The target is ferrous iron transport protein A, a small protein associated with bacterial iron uptake. The binder, an antibody Fv, covers a site made of β-strands, loops and neighbouring helices, where exposed hydrophobic side chains lie among lysines and arginines.

Target sequence: MTLRDIKIGGKCKISCIKLRDDTARRLEMLGLTQKTPVQLLNKKKSGAVIVKVRGTRFAFGREIAEGIEVSED

Starting Fv: VH: QVQLPESGPRLVKPSETLSLTCSVSGESISSGDAQYTWIRQHPGKGLEWIGNIFNPRFITYSPSLKTRLTISIDTSKNQFYLRLNSATAADTAVYYCARDVLPIDPKDLDPLRNVVWGQGTTVTVSS VL: DIVMTQSPLSLPVTPGEPASISCRSSQSLQISSGSAFLDWYLQKPGQSPQLLIYLLSNRASGVPDRFSGSGSGTYFTLKISRVEAEDVGVYYCMQTAQDHYTFGQGTKVEIK

Computed backbone of the complex, before any changes:
Amino acid sequence: MTLRDIKIGGKCKISCIKLRDDTARRLEMLGLTQKTPVQLLNKKKSGAVIVKVRGTRFAFGREIAEGIEVSED
Amino acid sequence: QVQLPESGPRLVKPSETLSLTCSVSGESISSGDAQYTWIRQHPGKGLEWIGNIFNPRFITYSPSLKTRLTISIDTSKNQFYLRLNSATAADTAVYYCARDVLPIDPKDLDPLRNVVWGQGTTVTVSS
Amino acid sequence: DIVMTQSPLSLPVTPGEPASISCRSSQSLQISSGSAFLDWYLQKPGQSPQLLIYLLSNRASGVPDRFSGSGSGTYFTLKISRVEAEDVGVYYCMQTAQDHYTFGQGTKVEIK
């Protein structure tokens, strides 16, 4: 299950990041690590998603969003 | 280029509703890509955050203002609104709107966070 | 609510010299891997605020590399390696760890 699979308004936690090492490290530097709580705010037909992590909002393109595996709360 | 002019009455009587409009140009609010924020600055004082809106579903208010405060959106007019009921002299301030989101692009992970602010509008609450 | 406290509140500077502003939070803003839910803003005289630094240490678009942010837990620092005349204004820290944000009181930087 990835970020792409969560319903708008849905809450989840990051289980792992399956992206290139340099991409994964950059996401981790932004605080997007294992067990990080995430709320989905919007999904676009292009595959892009917008999420909330604590008080901060991030917009991920399709490729990044498909590479972030999550577990539903 | 995104611009965020604020508008509304510059003088508000006590107990009346303070109402402001943020008009968004250079992008469509209906794209759902950005968070919009209201901030104010009292005379000679620092910045005070008022609230955020990310599309009509996700609105967050300052706890100190929450009981009097409504933030809303009209996508057909490309506008966001601030309404603050039961105004008092303590609500006298410069009011700003701002636009923000932190995009992450698979080709470029260096975040290009660019917060755009309006130029601000002064509202005086006085008899 | 997370209270943000800045020090100093007034900072006279000489151009070409370094400057340092601190910000303390009433709760931890720490994110794993050395990041934090802390932004820095500058309001130049007569202007709207502008974002300088976000998530502890990331410079916003167009911000010169003489600005750097650091810190951890509840204590954070903005440094200007060589102050320029255009850097005068009021600097604010802001936390984004909660849904409702809070600013510090501001630090006024002015030329001696």
């Amino acid at each position: 299950m990835t970020l792409r699979d969560i319903k708008i308004g849905g809450k989840c936690k990051i289980s792992c990041i399956k992206l290139r090492d340099d991409t994964a490290r950059r996401l981790e530097m932004l605080g997007l690590t294992q067990k990080t709580p995430v709320q989905l705010l919007n999904k676009k037909k292009s595959g892009a998603v917008i999420v909330k992590v604590r008080g901060t909002r991030f917009a991920f393109g399709r490729e990044i969003a498909e590479g972030i595996e999550v577990s539903e709360d | 280029q995104v611009q965020l002019p604020e508008s509304g009455p510059r003088l508000v009587k006590p107990s009346e509703t303070l109402s402001l409009t943020c008009s968004v140009s250079g992008e469509s609010i209906s794209s759902g890509d950005a968070q919009y924020t209201w901030i104010r600055q009292h005379p000679g004082k620092g910045l005070e955050w008022i609230g955020n809106i990310f599309n009509p579903r996700f609105i967050t208010y300052s706890p100190s203002l929450k009981t009097r405060l409504t933030i809303s959106i009209d996508t057909s007019k490309n506008q966001f609104y601030l309404r603050l009921n039961s105004a008092t002299a303590a609500d006298t301030a410069v009011y700003y709107c701002a636009r923000d989101v932190l995009p992450i692009d698979p080709k470029d992970l260096d975040p290009l966070r660019n917060v755009v602010w309006g130029q601000g509008t002064t509202v005086t609450v006085s008899s | 609510d997370i209270v943000m406290t800045q020090s100093p509140l007034s900072l006279p500077v000489t151009p070409g010299e370094p400057a340092s502003i601190s910000c303390r939070s009433s709760q931890s803003l720490q994110i794993s891997s050395g990041s934090a839910f802390l932004d820095w803003y500058l309001q130049k005289p007569g202007q709207s605020p502008q974002l300088l630094i976000y998530l502890l240490s990331n410079r916003a678009s167009g911000v010169p590399d003489r600005f750097s942010g650091s810190g951890s837990g509840t204590y954070f620092t903005l440094k200007i390696s060589r102050v320029e005349a255009e850097d005068v204004g009021v600097y604010y820290c802001m936390q984004t760890a909660q849904d409702h944000y809070t600013f510090g009181q501001g630090t006024k930087v002015e030329i001696k």

Numbering is sequential along each chain; binder residues are marked VH or VL, and unmarked residues belong to the target. All structures and outcomes are computed, with each effect taken from a comparison of predicted interfaces rather than from measurement.

## Design 1

VH Thr60→Asn + VH Ile104→Leu + VL Ala97→Leu scores level with the starting Fv, which remains the current lead. In CDR-H3, VH Leu104 lacks the isoleucine's packing on Phe58 and Phe60 and its backbone hydrogen bond to Ala59. VL Leu97 may compensate by packing on Arg54 and bonding to the Gly55 backbone. VH Asn60 only grazes Arg57.

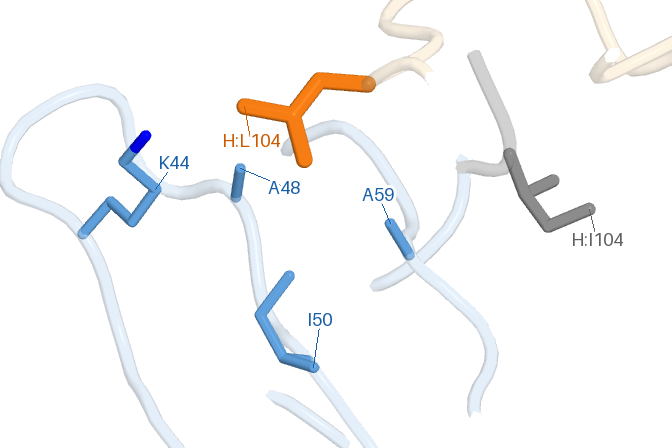
VH Ile104→Leu near Ala59, with the old binder laid onto the new pose; the old side chain is gray, the new one orange and target residues blue. In every panel, a dashed line is a polar contact in that particular model; the text goes by what most predictions agree on, which may be fewer bonds.

## Design 2

VH Gln35→Asn + VH Pro103→Thr + VL Ile31→Val scores above the starting Fv and becomes the current lead. VH Thr103 packs on Ala59, which the proline hardly reached, and VL Val31 extends its contact from Gly31 to Leu30. These gains may outweigh the hydrogen bond to Arg57 lost by the shorter VH Asn35.

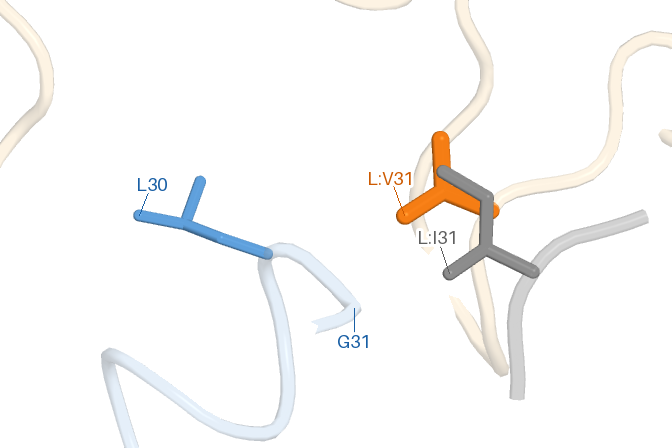
VL Ile31→Val beside Leu30 and Gly31.

## Design 3

VH Leu102→Phe + VL Ser28→Asn + VL Asp99→Glu scores below the current lead. The phenyl ring adds packing on Leu30 and Thr56, and VL Glu99 preserves the salt bridge to Lys52. However, VH Ile104 leaves Phe58 and hydrogen bonds to Met29 and Thr56 are lost, so the extra bulk may displace its neighbours.

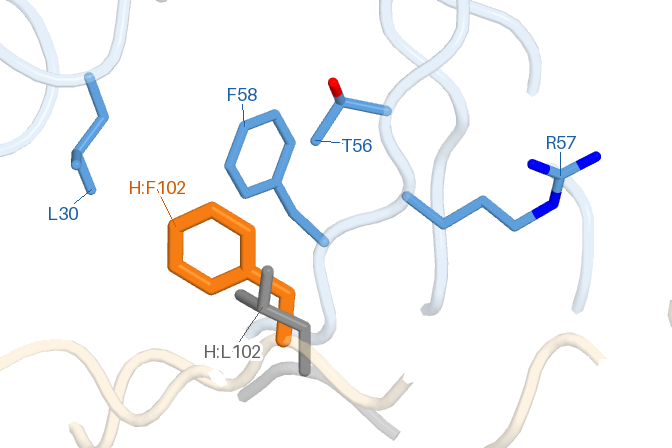
VH Leu102→Phe with Leu30, Thr56 and Phe58.

## Design 4

With VH Ile104→Leu + VL Gln30→Leu, the design scores below the current lead. VH Leu104 retains Leu30 and Phe60 but again loses Phe58 and the Ala59 backbone bond. VL Leu30 gives up a backbone hydrogen bond to Arg54, and either loss could contribute.

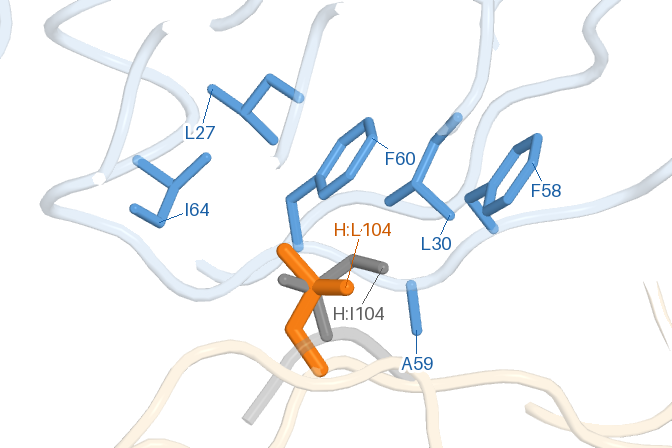
VH Ile104→Leu among Leu30, Phe58, Ala59 and Phe60.

## Design 5

VL Phe37→Tyr + VL Thr96→Pro + VL Tyr101→Pro scores below the current lead. The prolines, which cannot donate hydrogen bonds, strip CDR-L3 of its bonds to Gly55, Thr56 and Arg57. A new bond from VL Tyr37 to the Leu30 backbone apparently cannot make up for them.

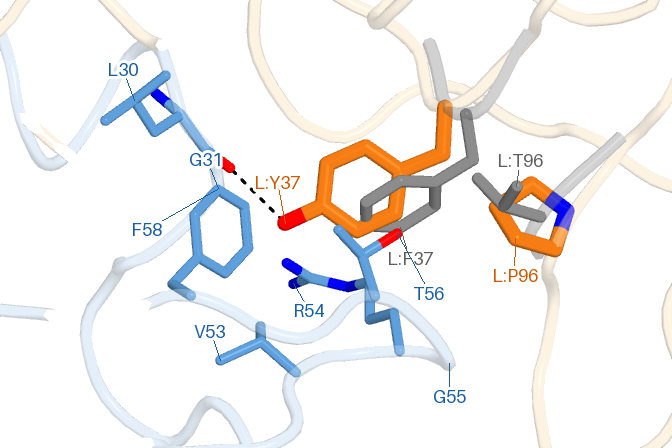
VL Phe37→Tyr + VL Thr96→Pro around Leu30, Gly55 and Thr56.

## Design 6

The combination VH Phe54→Tyr + VH Phe58→Ile + VL Phe37→Leu scores far below the current lead. No reliable binding mode is predicted, so the cause is uncertain. All the replaced rings packed on the target: those of CDR-H2 around Leu41, and VL Phe37 along Val53, Arg54, Thr56 and Phe58.

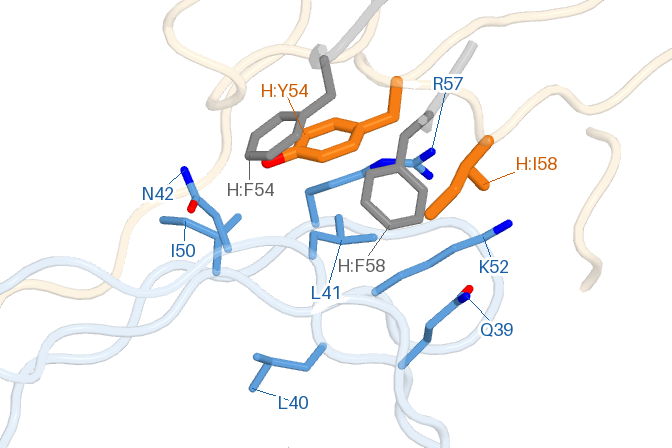
VH Phe54→Tyr + VH Phe58→Ile near Leu41, Asn42 and Ile50.

## Design 7

VH Ile104→Thr + VH Pro111→Val + VL Gly34→Asn scores below the current lead. The smaller, polar VH Thr104 packs only on Ala59, and VH Val111 loses the proline's contact with Leu30. Withdrawal from the hydrophobic Leu30, Phe58 and Phe60 patch is the likely cost, since VL Asn34 stays peripheral.

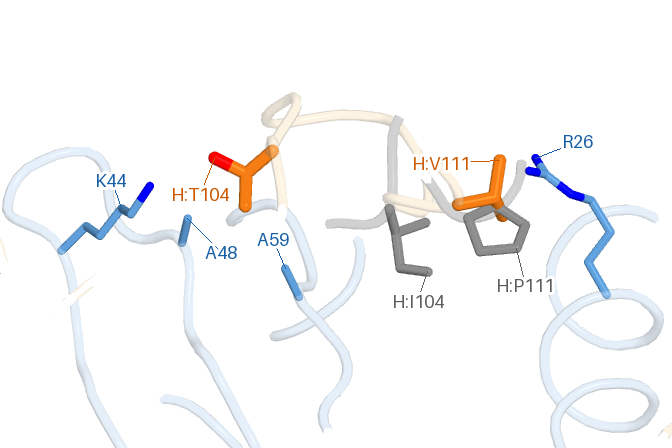
VH Ile104→Thr + VH Pro111→Val with Arg26 and Ala59, the old binder laid onto the new pose.

## Design 8

VH Asn35→Trp + VH Asp110→Gln + VL Tyr101→Asn scores far below the current lead. Neutral VH Gln110 forfeits a salt bridge to Arg26, and the short VL Asn101 loses the hydrogen bonds to Gly55 and Arg57. These losses probably exceed any benefit from the tryptophan reaching Leu41.

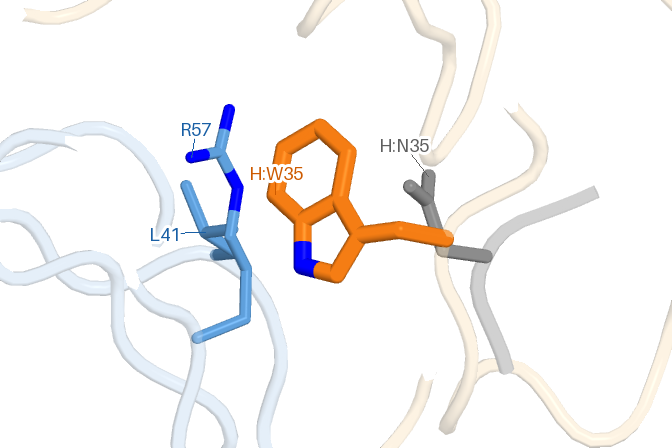
VH Asn35→Trp beside Leu41 and Arg57.

## Design 9

VH Asn55→Pro + VH Leu109→Gly + VL Tyr101→His scores above the current lead and replaces it. VL His101 keeps the hydrogen bond to the Gly55 backbone, and VH Pro55 makes no lasting contact. VH Gly109 gives up packing on Thr23 and Arg26, while the VH Lys107 backbone gains a bond to Thr23 and VH Asn35 one to Arg57. Glycine may let CDR-H3 settle against the helix, but its effect is not isolated.

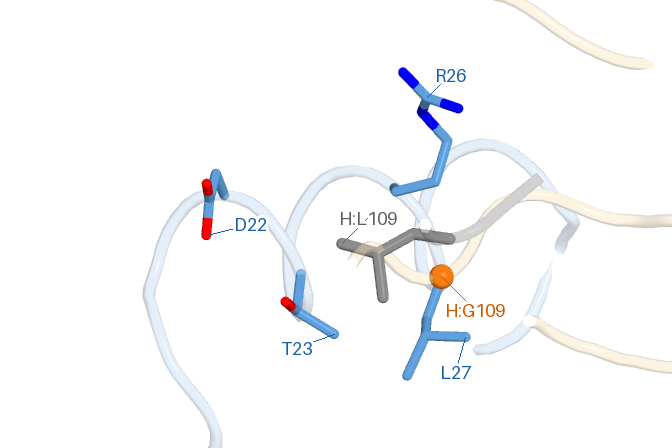
VH Leu109→Gly facing Thr23, Arg26 and Leu27.

## Design 10

VH Leu102→Tyr + VH Asp108→Ser + VL Gln30→Tyr scores below the current lead. VH Tyr102 keeps Phe58 and the Ala59 bond and adds Thr56, but VH Ile104 loses Ile64. The other mutated positions remain marginal. As in design 3, a ring at VH position 102 may crowd nearby residues.

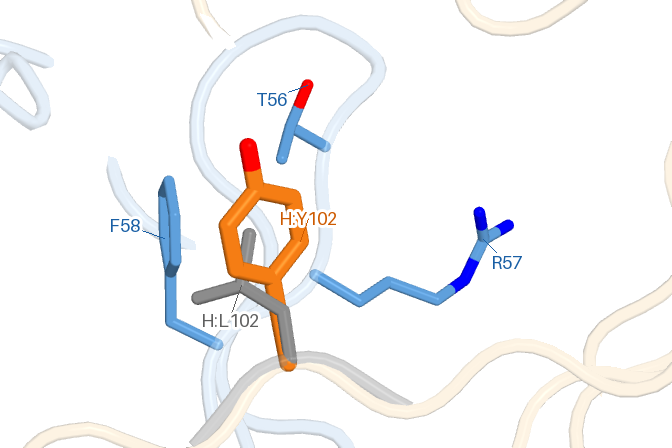
VH Leu102→Tyr with Thr56, Arg57 and Phe58.

## Design 11

The pair VH Thr103→Tyr + VH Gly109→Gln scores below the current lead. VH Tyr103 packs on Ala59 and VH Gln109 forms a backbone hydrogen bond to Arg26, while VH Lys107 loses its bond to Thr23. These mostly added contacts do not explain the drop.

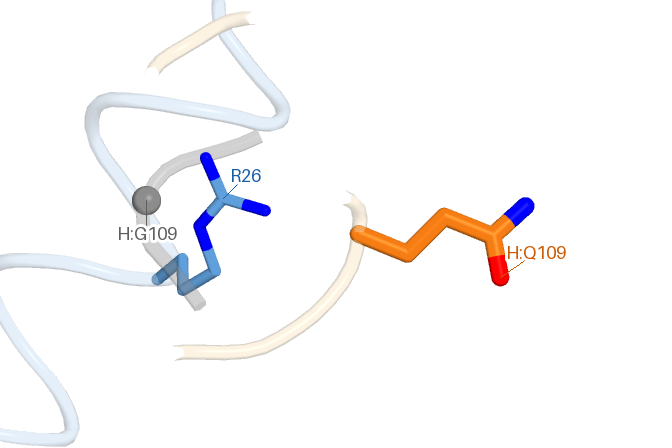
VH Gly109→Gln near Arg26, the old binder laid onto the new pose.

## Design 12

VH Ile104→Leu + VH Gly109→Asn + VL Phe37→Leu scores on a par with the current lead, which is retained. This time VH Leu104 keeps the Ala59 bond, trading Phe58 for Leu27. VH Asn109 hydrogen-bonds to Thr23 and Arg26, perhaps offsetting VL Leu37's loss of Thr56. Its tolerance here suggests that VL Leu37 alone does not account for design 6.

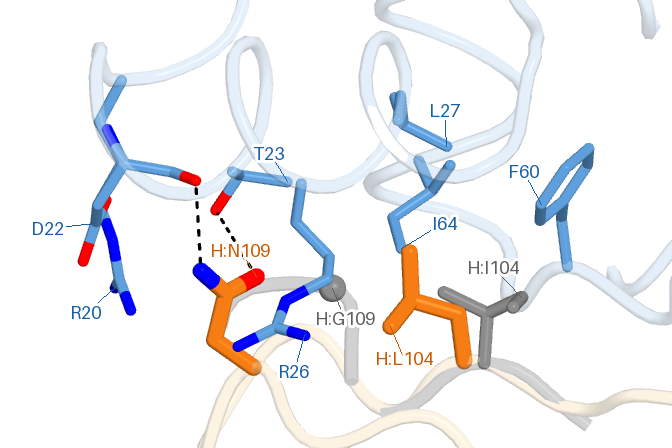
VH Ile104→Leu + VH Gly109→Asn with Thr23, Arg26, Leu27 and Phe60.

## Design 13

VL Thr96→Phe + VL Asp99→Ala scores far below the current lead. The model cannot place the Fv with confidence. Phenylalanine lacks a hydroxyl to bond with Thr56 and alanine cannot form the Lys52 salt bridge, so CDR-L3 plausibly loses its polar anchors.

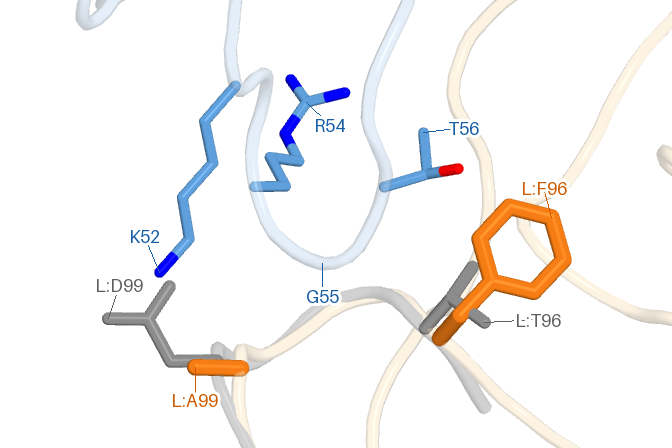
VL Thr96→Phe + VL Asp99→Ala near Lys52, Gly55 and Thr56.

## Design 14

With VH Leu102→Ile + VL Gln30→Met + VL Asp99→Arg, the design scores far below the current lead. Its placement is also uncertain. Arginine would put a positive charge opposite Lys52, and a β-branched isoleucine might disturb the backbone pairing with Ala59.

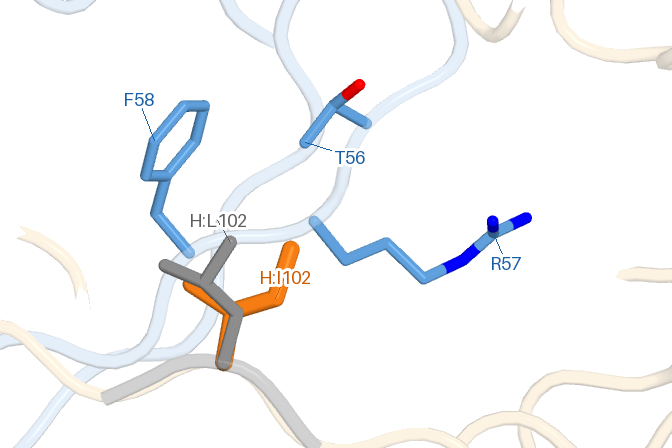
VH Leu102→Ile with Thr56, Arg57 and Phe58, the variant laid onto the earlier design's pose.

## Design 15

VH Ser31→Gly + VL Ser28→Trp + VL Leu55→Phe scores far below the current lead. In CDR-L2, VL Phe55 packs on Leu30 where the leucine packed on Phe58; the other positions stay at the fringe. The ring may fit poorly, but this small shift does not explain so large a fall.

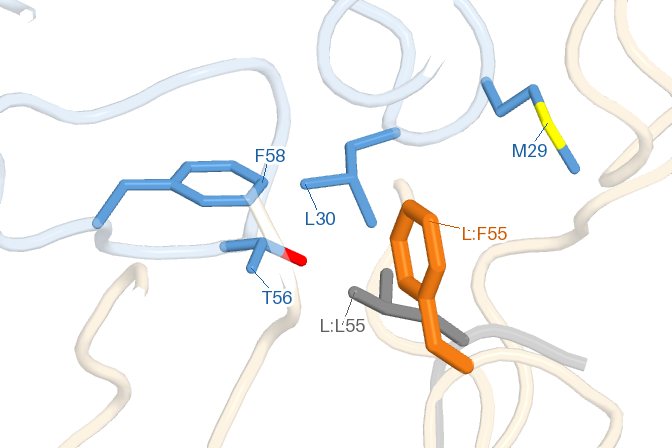
VL Leu55→Phe near Leu30 and Phe58.

## Design 16

VH Asn35→Gln + VH Pro111→Leu + VL Ala97→Leu scores below the current lead. The VH replacements preserve contacts with Arg57 and Leu30, and VL Leu97 engages Arg54 and Gly55 as in design 1. Removing the rigid proline may loosen CDR-H3, though the contacts offer no clear cause.

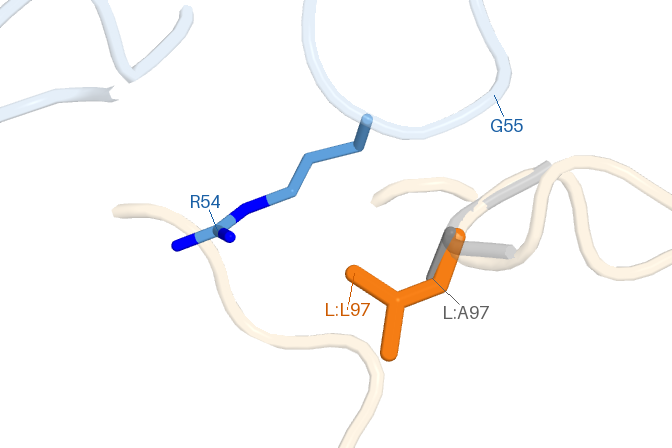
VL Ala97→Leu beside Arg54 and Gly55.

## Design 17

VH Phe54→Leu + VL Leu55→Arg + VL Asp99→Thr scores far below the current lead. VH Leu54 keeps Leu41 but loses Asn42 and Ile50, VL Arg55 moves from Phe58 to Leu30, and VL Thr99 lacks the Lys52 salt bridge. New hydrogen bonds appear, but seem not to replace the lost packing and charge pairing.

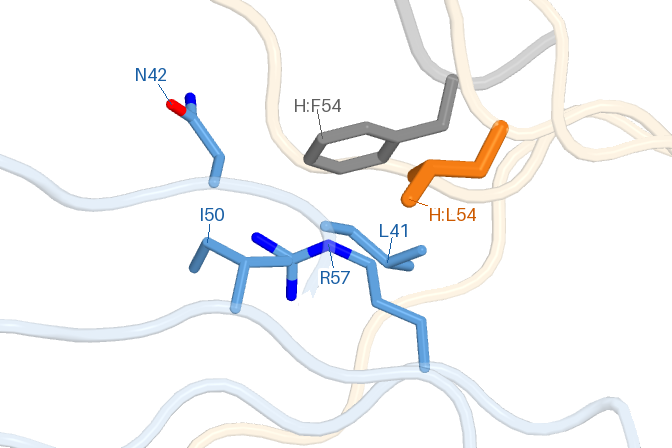
VH Phe54→Leu with Leu41, Asn42, Ile50 and Arg57.

## Design 18

VL Ser35→Thr + VL Ala97→Leu scores above the current lead and is carried forward. Where serine made only glancing contact, VL Thr35 packs on Met29 and hydrogen-bonds to its backbone. VL Leu97 exchanges a backbone bond to Arg54 for packing on it. Since that leucine also appears in designs that did not improve, the threonine may matter more, although neither is tested alone.

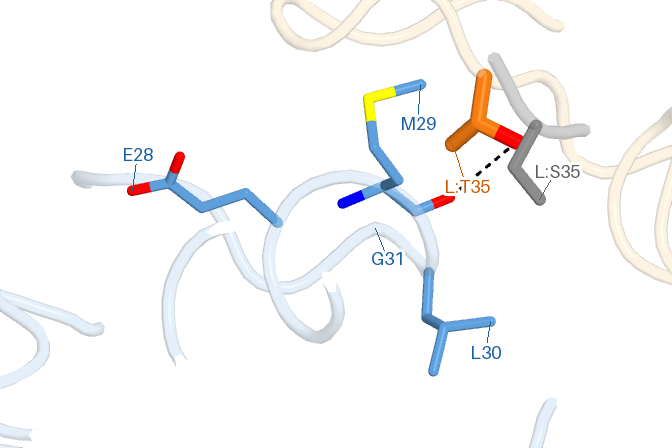
VL Ser35→Thr with Glu28, Met29 and Leu30.

## Final design

Design 18 is the best overall and scores far above the starting Fv, with a confidently predicted interface. It carries Gln35→Asn, Asn55→Pro, Pro103→Thr and Leu109→Gly in VH, and Ile31→Val, Ser35→Thr, Ala97→Leu and Tyr101→His in VL.

Final Fv: VH: QVQLPESGPRLVKPSETLSLTCSVSGESISSGDANYTWIRQHPGKGLEWIGNIFPPRFITYSPSLKTRLTISIDTSKNQFYLRLNSATAADTAVYYCARDVLTIDPKDGDPLRNVVWGQGTTVTVSS VL: DIVMTQSPLSLPVTPGEPASISCRSSQSLQVSSGTAFLDWYLQKPGQSPQLLIYLLSNRASGVPDRFSGSGSGTYFTLKISRVEAEDVGVYYCMQTLQDHHTFGQGTKVEIK

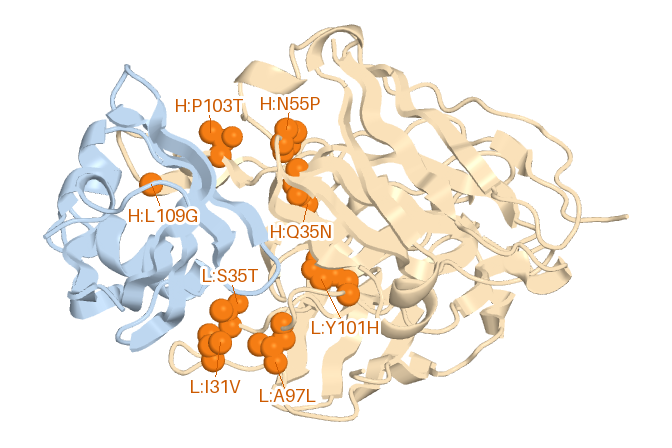
The final complex, with the target pale blue, the binder pale orange and side chains that differ from the start as orange spheres.

## What the predictions favor

Because mutations come in groups, these preferences are inferred. The predictions favor aliphatic side chains on the Leu27, Leu30, Phe58 and Phe60 patch: VH Leu102 and Ile104, both backbone-bonded to Ala59, supported by VH Pro111 and VL Leu55. Leucine is sometimes tolerated at VH position 104. The surface around Leu41 suits the rings of VH Phe54 and Phe58.

Acidic residues are favored opposite the target's basic ones: VH Asp33 at Lys44, VH Asp110 at Arg26 and VL Asp99 at Lys52. Exposed backbone at Gly55 and Met29 suits hydrogen-bonding partners, supplied by VL Thr96, His101 and Thr35, while VL Phe37 and Leu97 pack along Arg54.

The changes to avoid are rings at VH position 102, larger residues at VL position 55, prolines at VL positions 96 and 101, replacement of VH Phe54 or Pro111, and loss of the negative charge facing Lys52. Additional contacts alone do not reliably improve the predicted interface.